Tuning a helical minibinder against the BTB domain of NPR1

A phenylalanine sits near the start of a helix in the BTB domain of NPR1 from the crab apple Malus hupehensis, just after a serine and a glycine. It belongs to a site made of greasy helical faces and polar loops, which was the target for an 88-residue minibinder. Every structure here, and every gain, loss or tie in binding, was a computational estimate rather than a measurement.

The target sequence: SDADIVVEGIPVGVHRCILASRSGFFRELFKREKGSSGKEDRPKYCMSDFLPYGDVGYEAFLVFLSYVYTGKLKPSP

The starting binder: HRRRQRLRIIRMILRILRRIARRNPRYERLVEKLERLREATEDDRREAFRDFLRDFREVAAEDDDDDDGGALAFLRELIRIFAAFLAQ

The binder began with two helices against the target. On helix 1, Gln5 and Ile9 rested on the target's Val63, Arg8 on Glu59 and Ala60, and Met12 on Val56 and Ala60. On helix 4, Phe74 nestled among that phenylalanine, Phe25, and the target's Met47, Leu51 and Phe64, while Glu77 hydrogen-bonded to Ser23 and the backbone of Gly24 and Phe25. Each design below mutated the binder and was compared with the parent sequence, meaning the best one so far.

The first design combined His1 to Val, Met12 to Phe and Ala84 to Ser. By the model's reckoning, it was a far weaker binder than the parent sequence and could not be placed reliably. Met12 had touched the target's Val56 and Ala60, Ala84 had touched Tyr67, and His1 had no lasting partner. A rigid ring may have been too bulky at position 12, but the three mutations shared the blame.

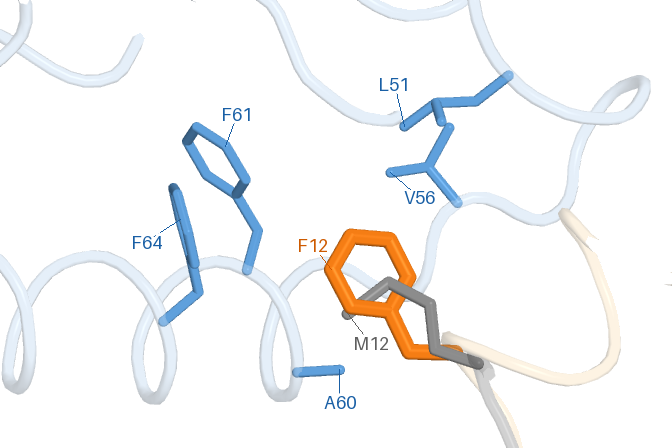
Met12 to Phe near the target's Val56 and Ala60, with the old side chain in gray, the new one in orange and target residues in blue. Throughout, dashed lines are the polar contacts of just the one model drawn; a bond that most other predictions lack is treated as absent in the text.

Next came Gln5 to Glu, Met12 to Val and Arg80 to Lys. I'd call this set a predicted loser for binding, again with no dependable pose. Valine might fall short of the target's Val56 and Ala60, and glutamate put a negative charge where Gln5 had met Val63. Arg80 had only brushed the target's Arg22. None was tested alone.

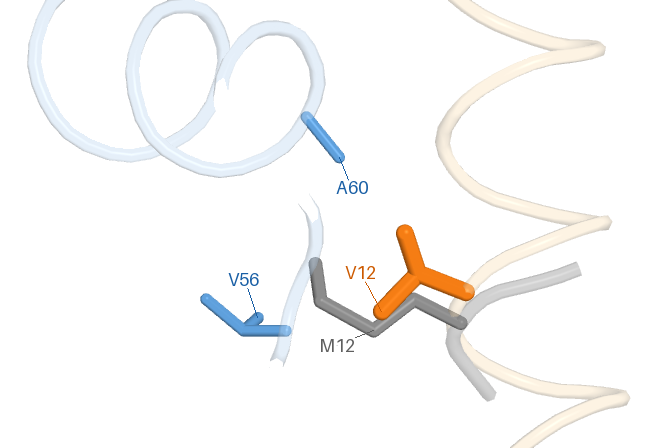
Met12 to Val beside the target's Val56 and Ala60.

When introduced into this binder, Gln88 to Trp impaired predicted binding. The terminal glutamine had leaned on the target's Leu73. A large ring might seem a good partner for leucine, but the variant's placement was uncertain, so contacts could not explain the loss.

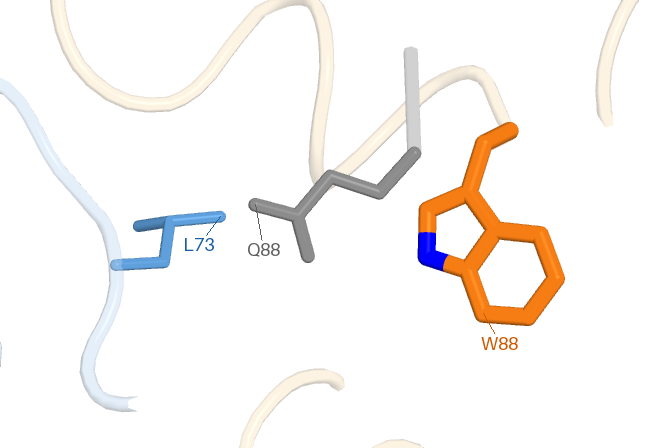
Gln88 to Trp, laid onto the earlier design's pose, beside the target's Leu73.

Modeling suggested that, with Gln5 to Met, Ile13 to Met and Gly69 to His, the binder lost affinity. Only Gln5 had made a firm contact, with the target's Val63, while Gly69 had grazed Phe25 and Arg32. Without a trustworthy pose, the cause stayed open.

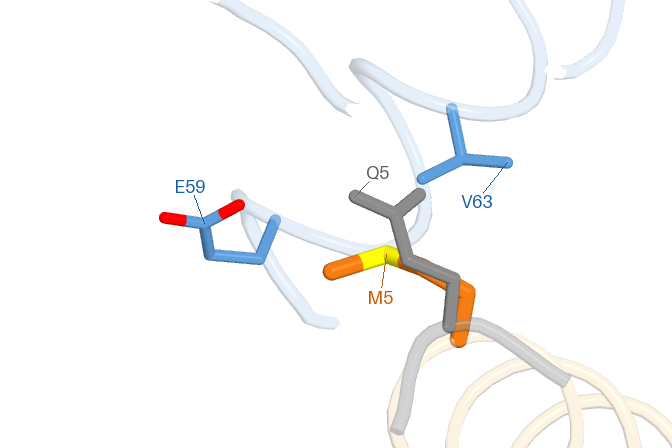
Gln5 to Met near the target's Glu59 and Val63.

The Gln88 to Val variant was, by the model's reckoning, about as good a binder as the parent sequence. Valine hardly reached the target's Leu73, which suggested that the glutamine's contact there had been worth little. The parent sequence stayed unchanged.

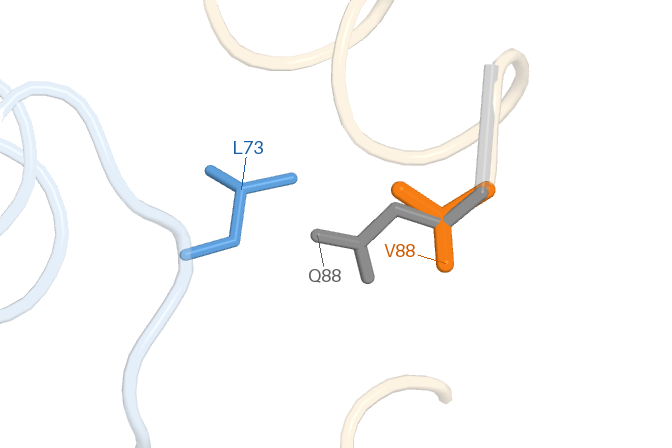
Gln88 to Val beside the target's Leu73.

Another design brought together Met12 to Gln, Ala73 to Ile and Glu77 to Asp. I'd call it a predicted winner, and it became the parent sequence. Gln12 kept methionine's contacts with the target's Val56 and Ala60 and added hydrogen bonds to the backbone of Asp55 and Gly57. Glutamine suits such a spot, since its stalk can lie on nonpolar atoms while its amide pairs with a loop.

On helix 4, Ile73 reached the target's Gly24 and Phe25, where alanine had made no lasting contact. The shorter Asp77 preserved the hydrogen bonds to Ser23, Gly24 and Phe25 and also met Phe64, while the binder's Phe74 picked up Val56. Any of the three mutations could have driven the gain.

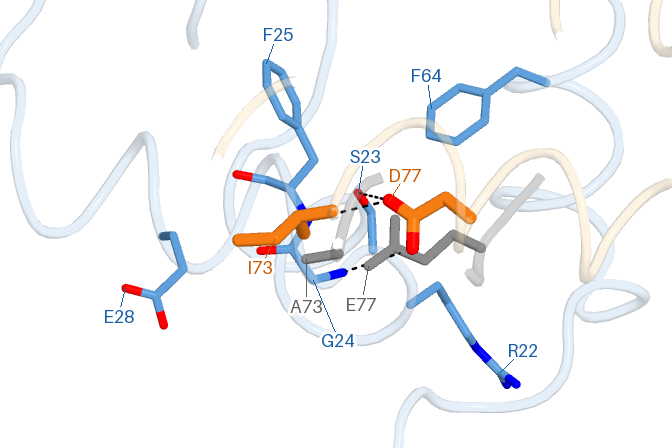
Glu77 to Asp and Ala73 to Ile around the target's Ser23, Gly24, Phe25, Glu28 and Phe64.

Introduced on its own, Ile16 to Gln severely impaired predicted binding and left no reliable pose. Ile16 had only skimmed the target's Tyr53, so lost contacts hardly explained it. Perhaps a nonpolar side chain was needed there to support the binder's fold or shelter the interface edge.

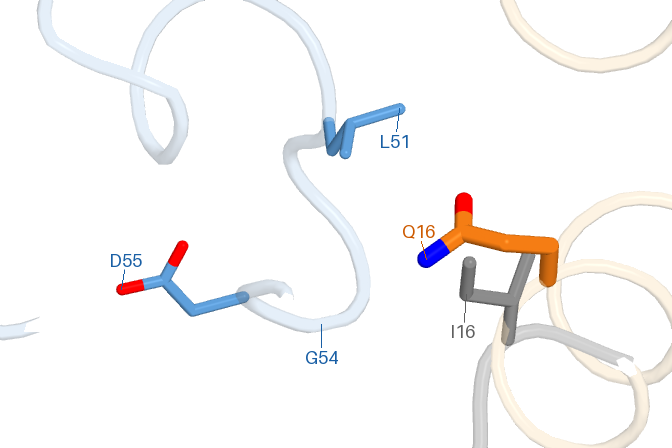
Ile16 to Gln near the target's Leu51, Gly54 and Asp55.

Modeling suggested that, upon Phe74 to Leu, the binder lost much of its affinity. The ring had sat among the target's Phe25, Met47, Leu51, Val56 and Phe64, and the variant could not be placed with confidence. Leucine is also greasy, but it is smaller and lacks a flat face, so it probably could not fill this pocket or engage its aromatic walls.

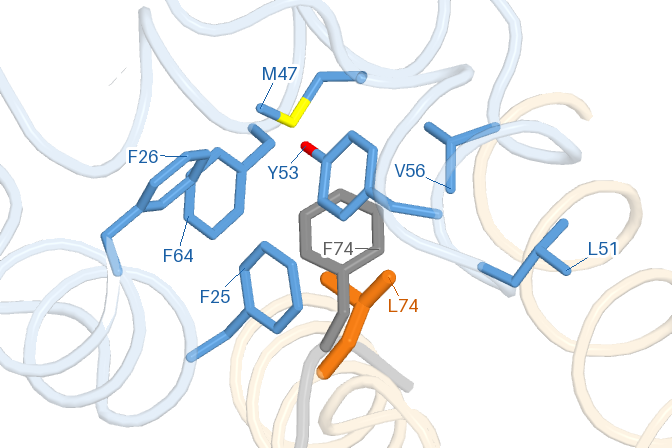
Phe74 to Leu among the target's Phe25, Met47, Leu51, Val56 and Phe64.

By the model's reckoning, the Arg8 to Ile variant was a stronger binder than the parent sequence, and it was carried forward. In the parent, arginine had rested only on the target's Glu59, whereas isoleucine also covered Ala60 and Val63. Meanwhile the binder's Arg4 formed a salt bridge with Glu59. The likely benefit was a division of labor, with one residue burying the nonpolar patch and another pairing with the charge.

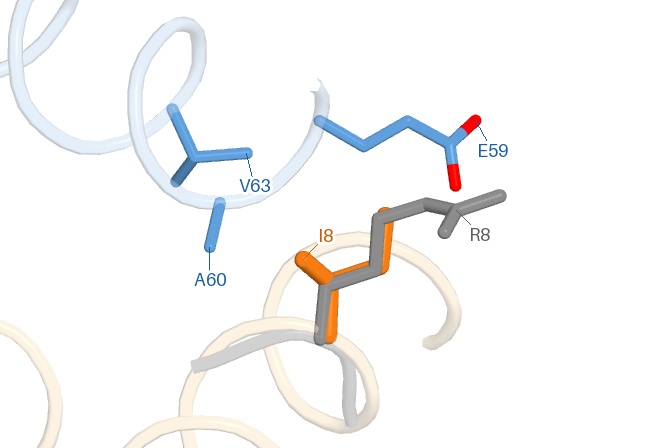
Arg8 to Ile against the target's Glu59, Ala60 and Val63.

I'd call Gly70 to Met a winner for predicted binding, and it joined the parent sequence. Glycine had merely grazed the target's Phe25 and Leu51. Methionine stretched across Phe25, Glu28, Leu29, Arg32 and Phe50, and the binder's Ile73 gained contact with Glu28. A long, flexible side chain seemed to fill vacant space, and methionine also favors a helix more than glycine does. The binder's Arg80 lost a hydrogen bond to the backbone of the target's Arg22, evidently an affordable price.

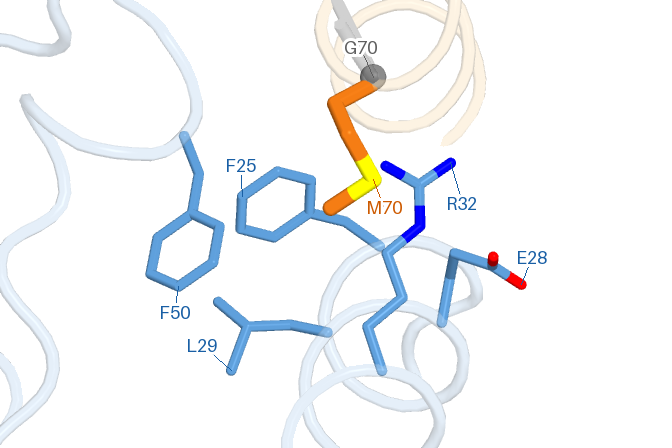
Gly70 to Met with the target's Phe25, Glu28, Leu29, Arg32 and Phe50.

When introduced into this binder, Asp68 to Leu had no real effect on predicted binding. Leucine reached the target's Tyr53, where aspartate had lacked a steady partner, but the added contact brought no advantage and the mutation was not kept.

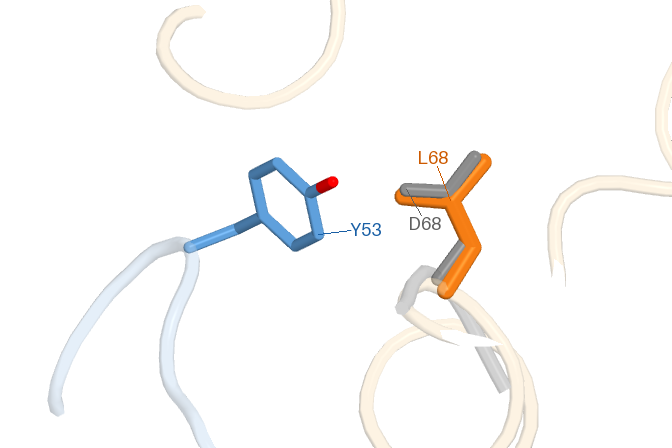
Asp68 to Leu beside the target's Tyr53.

Modeling suggested that, upon Gln5 to Arg, the binder retained its affinity. Arginine lay on the target's Val63 much as glutamine had, presumably because both offer a nonpolar stalk. The binder's Ile20 and Asp68 gained contacts with Tyr53, to no net benefit, and Gln5 stayed.

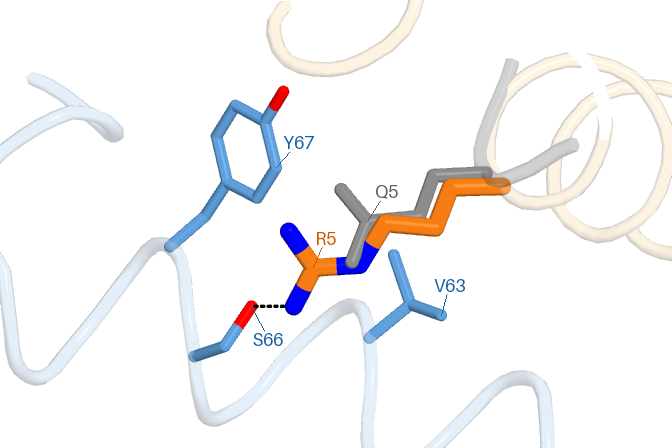
Gln5 to Arg near the target's Val63, Ser66 and Tyr67.

The Asp77 to Ala variant was, by the model's reckoning, a far weaker binder than the parent sequence. The hydrogen bonds to the target's Ser23 and the backbone of Gly24 and Phe25 vanished, leaving only glancing contact with Phe64 and Leu73. Backbone NH groups at the start of a helix lack partners within it, and a carboxylate caps them well. Alanine probably left them unsatisfied.

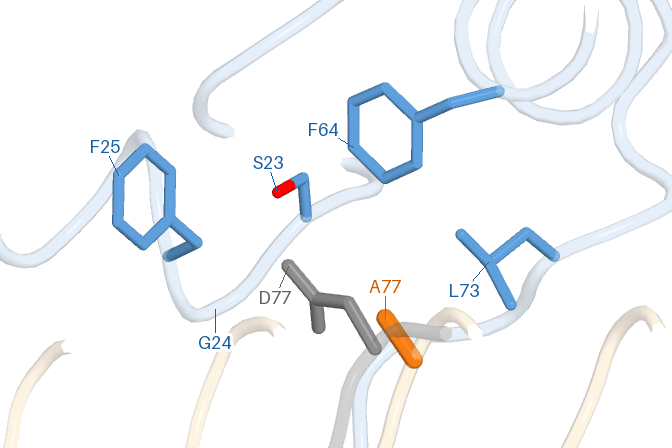
Asp77 to Ala facing the target's Ser23, Gly24, Phe25, Phe64 and Leu73.

Then came Arg15 to Lys, Asp77 to Leu and Gln88 to Arg, which I'd call a heavy loser for predicted binding. Leu77 still touched the target's Ser23 and Phe64 but could make none of aspartate's hydrogen bonds. Positions 15 and 88 had only faint contacts to lose. That made Leu77 the leading suspect, though it was not isolated.

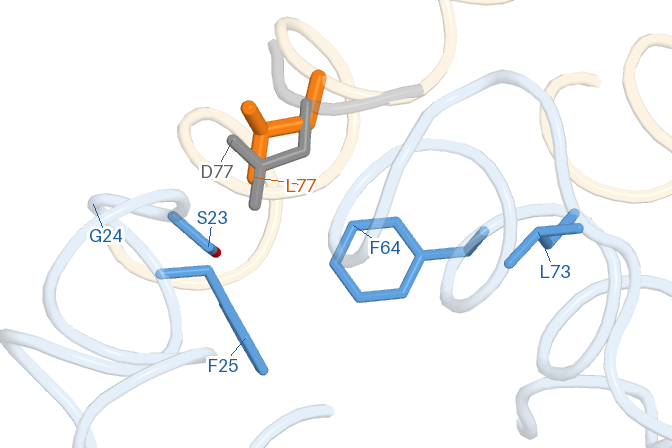
Asp77 to Leu facing the target's Ser23, Gly24, Phe25, Phe64 and Leu73.

Introduced by itself, Ile8 to Asn impaired predicted binding. Asparagine hydrogen-bonded to the target's Glu59 and still touched Ala60, but gave up Val63. Some helix 4 contacts with the target's Leu73 and Ser76 also slipped. As with arginine earlier, a polar side chain seemed to serve this patch less well than a nonpolar one.

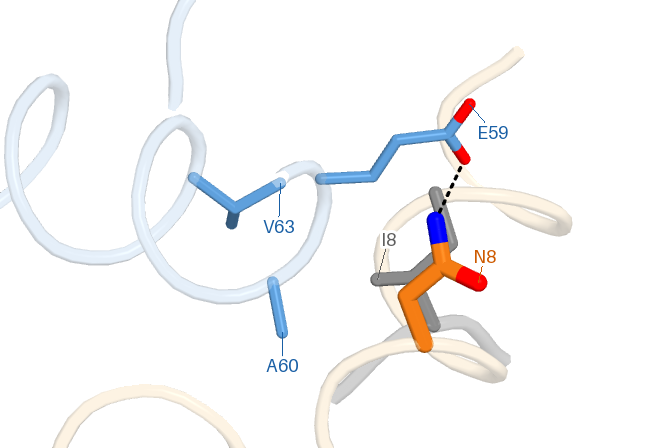
Ile8 to Asn against the target's Glu59, Ala60 and Val63.

Modeling suggested that, upon Asp77 to Ser, the binder lost affinity. Serine touched the target's Phe64 but made no hydrogen bonds to Ser23, Gly24 or Phe25, and the binder's Ile73 lost hold of Gly24. The drop was milder than with alanine, yet a short, neutral hydroxyl apparently could not replace the carboxylate.

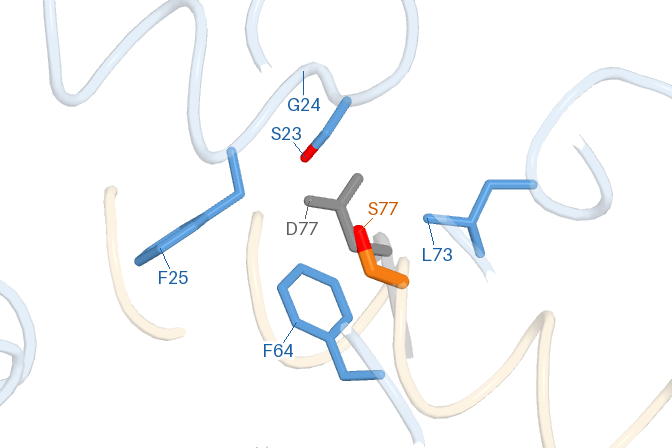
Asp77 to Ser facing the target's Ser23, Gly24, Phe25, Phe64 and Leu73.

A further design carried Arg23 to Lys, Asp77 to Arg and Phe85 to Lys. By the model's reckoning, it bound far more weakly than the parent sequence. Lys23 kept arginine's contact with the target's Tyr53, but Lys85 lost the ring's contact with Tyr67. Arg77 lost the hydrogen bonds and only brushed the target's Arg22 and Phe64. A positive charge is a poor match for the start of a helix, although Lys85 may have contributed too.

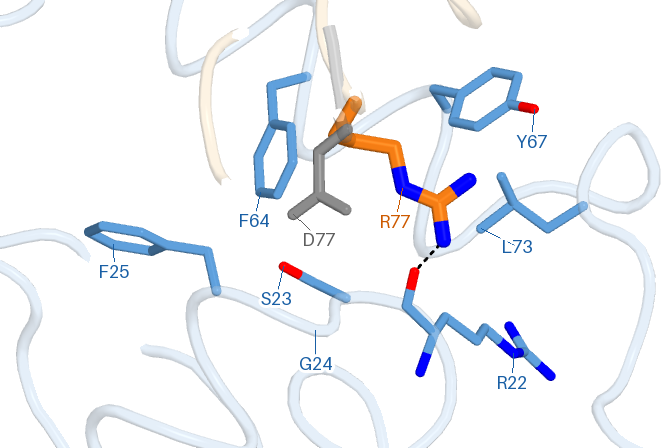
Asp77 to Arg near the target's Arg22, Ser23, Gly24, Phe25 and Phe64.

I'd call Ile16 to Met neutral for predicted binding, and it was not adopted. Both side chains lightly touched the target's Gly54 and Asp55, and methionine also skimmed Leu51. Set beside the glutamine result, this suggested that being nonpolar mattered more here than exact shape.

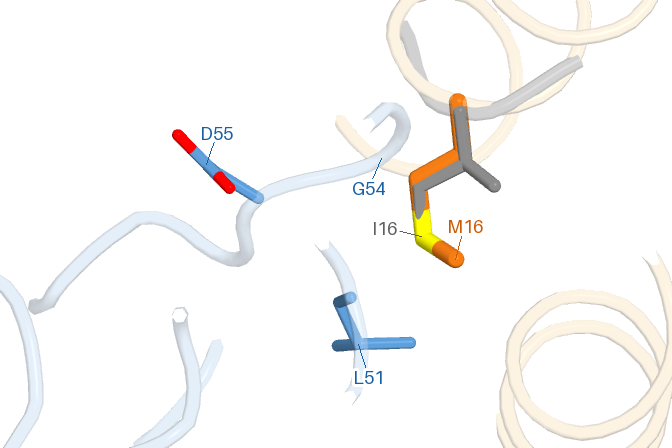
Ile16 to Met near the target's Leu51, Gly54 and Asp55.

When introduced into this binder, Arg80 to Trp left predicted binding about the same. Arginine had lain against the target's Leu73 and hydrogen-bonded to Ser76, while tryptophan only grazed Leu73. Those contacts appeared dispensable, and the parent sequence stood.

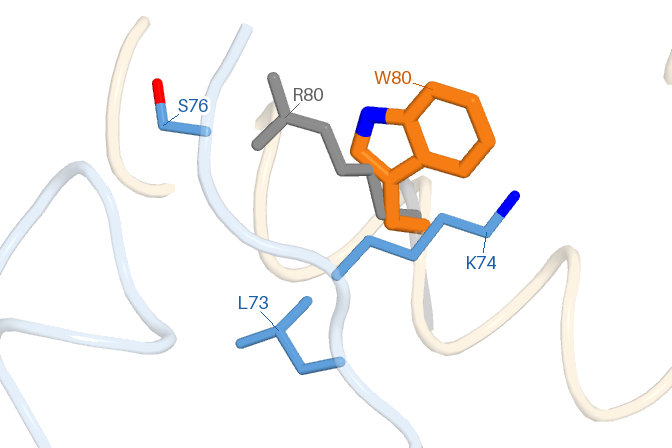
Arg80 to Trp near the target's Leu73, Lys74 and Ser76.

The best design overall carried Arg8 to Ile, Met12 to Gln, Gly70 to Met, Ala73 to Ile and Glu77 to Asp. It was predicted to bind far better than the starting binder, with a confidently modeled interface.

Its sequence: HRRRQRLIIIRQILRILRRIARRNPRYERLVEKLERLREATEDDRREAFRDFLRDFREVAAEDDDDDDGMALIFLRDLIRIFAAFLAQ

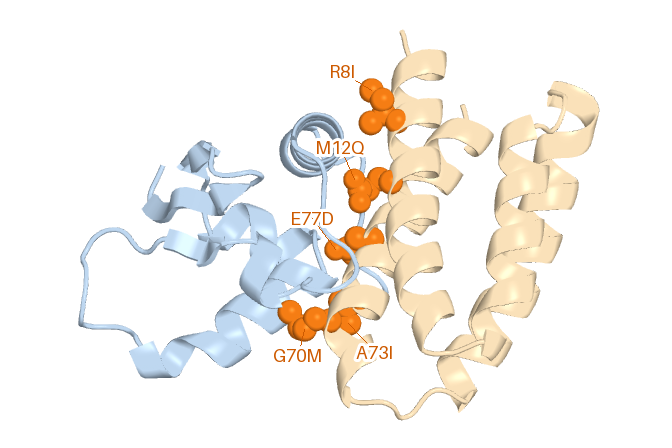
The final complex, with the target in pale blue, the binder in pale orange and the side chains that differ from the start as orange spheres.

The predictions favored a binder built around the target's Phe25. That meant an aromatic ring at binder position 74 for the pocket it shares with Met47, Leu51, Val56 and Phe64, a long nonpolar side chain at 70 reaching Leu29 and Phe50, and a carboxylate at 77 to pair with Ser23 and the Gly24 and Phe25 backbone. On helix 1, they favored a branched nonpolar residue at 8 over the target's Ala60 and Val63, with Arg4 left to meet Glu59. The binder's Gln12 and Ile73 fitted well, though their merit was shown only together with Asp77.

The predictions argued against removing the acid at 77, shrinking Phe74, putting polar residues at 8 or 16, and placing tryptophan at 88. Extra contacts with the target's Tyr53 earned nothing, and binder positions 5, 68 and 80 each tolerated a swap without gaining from it.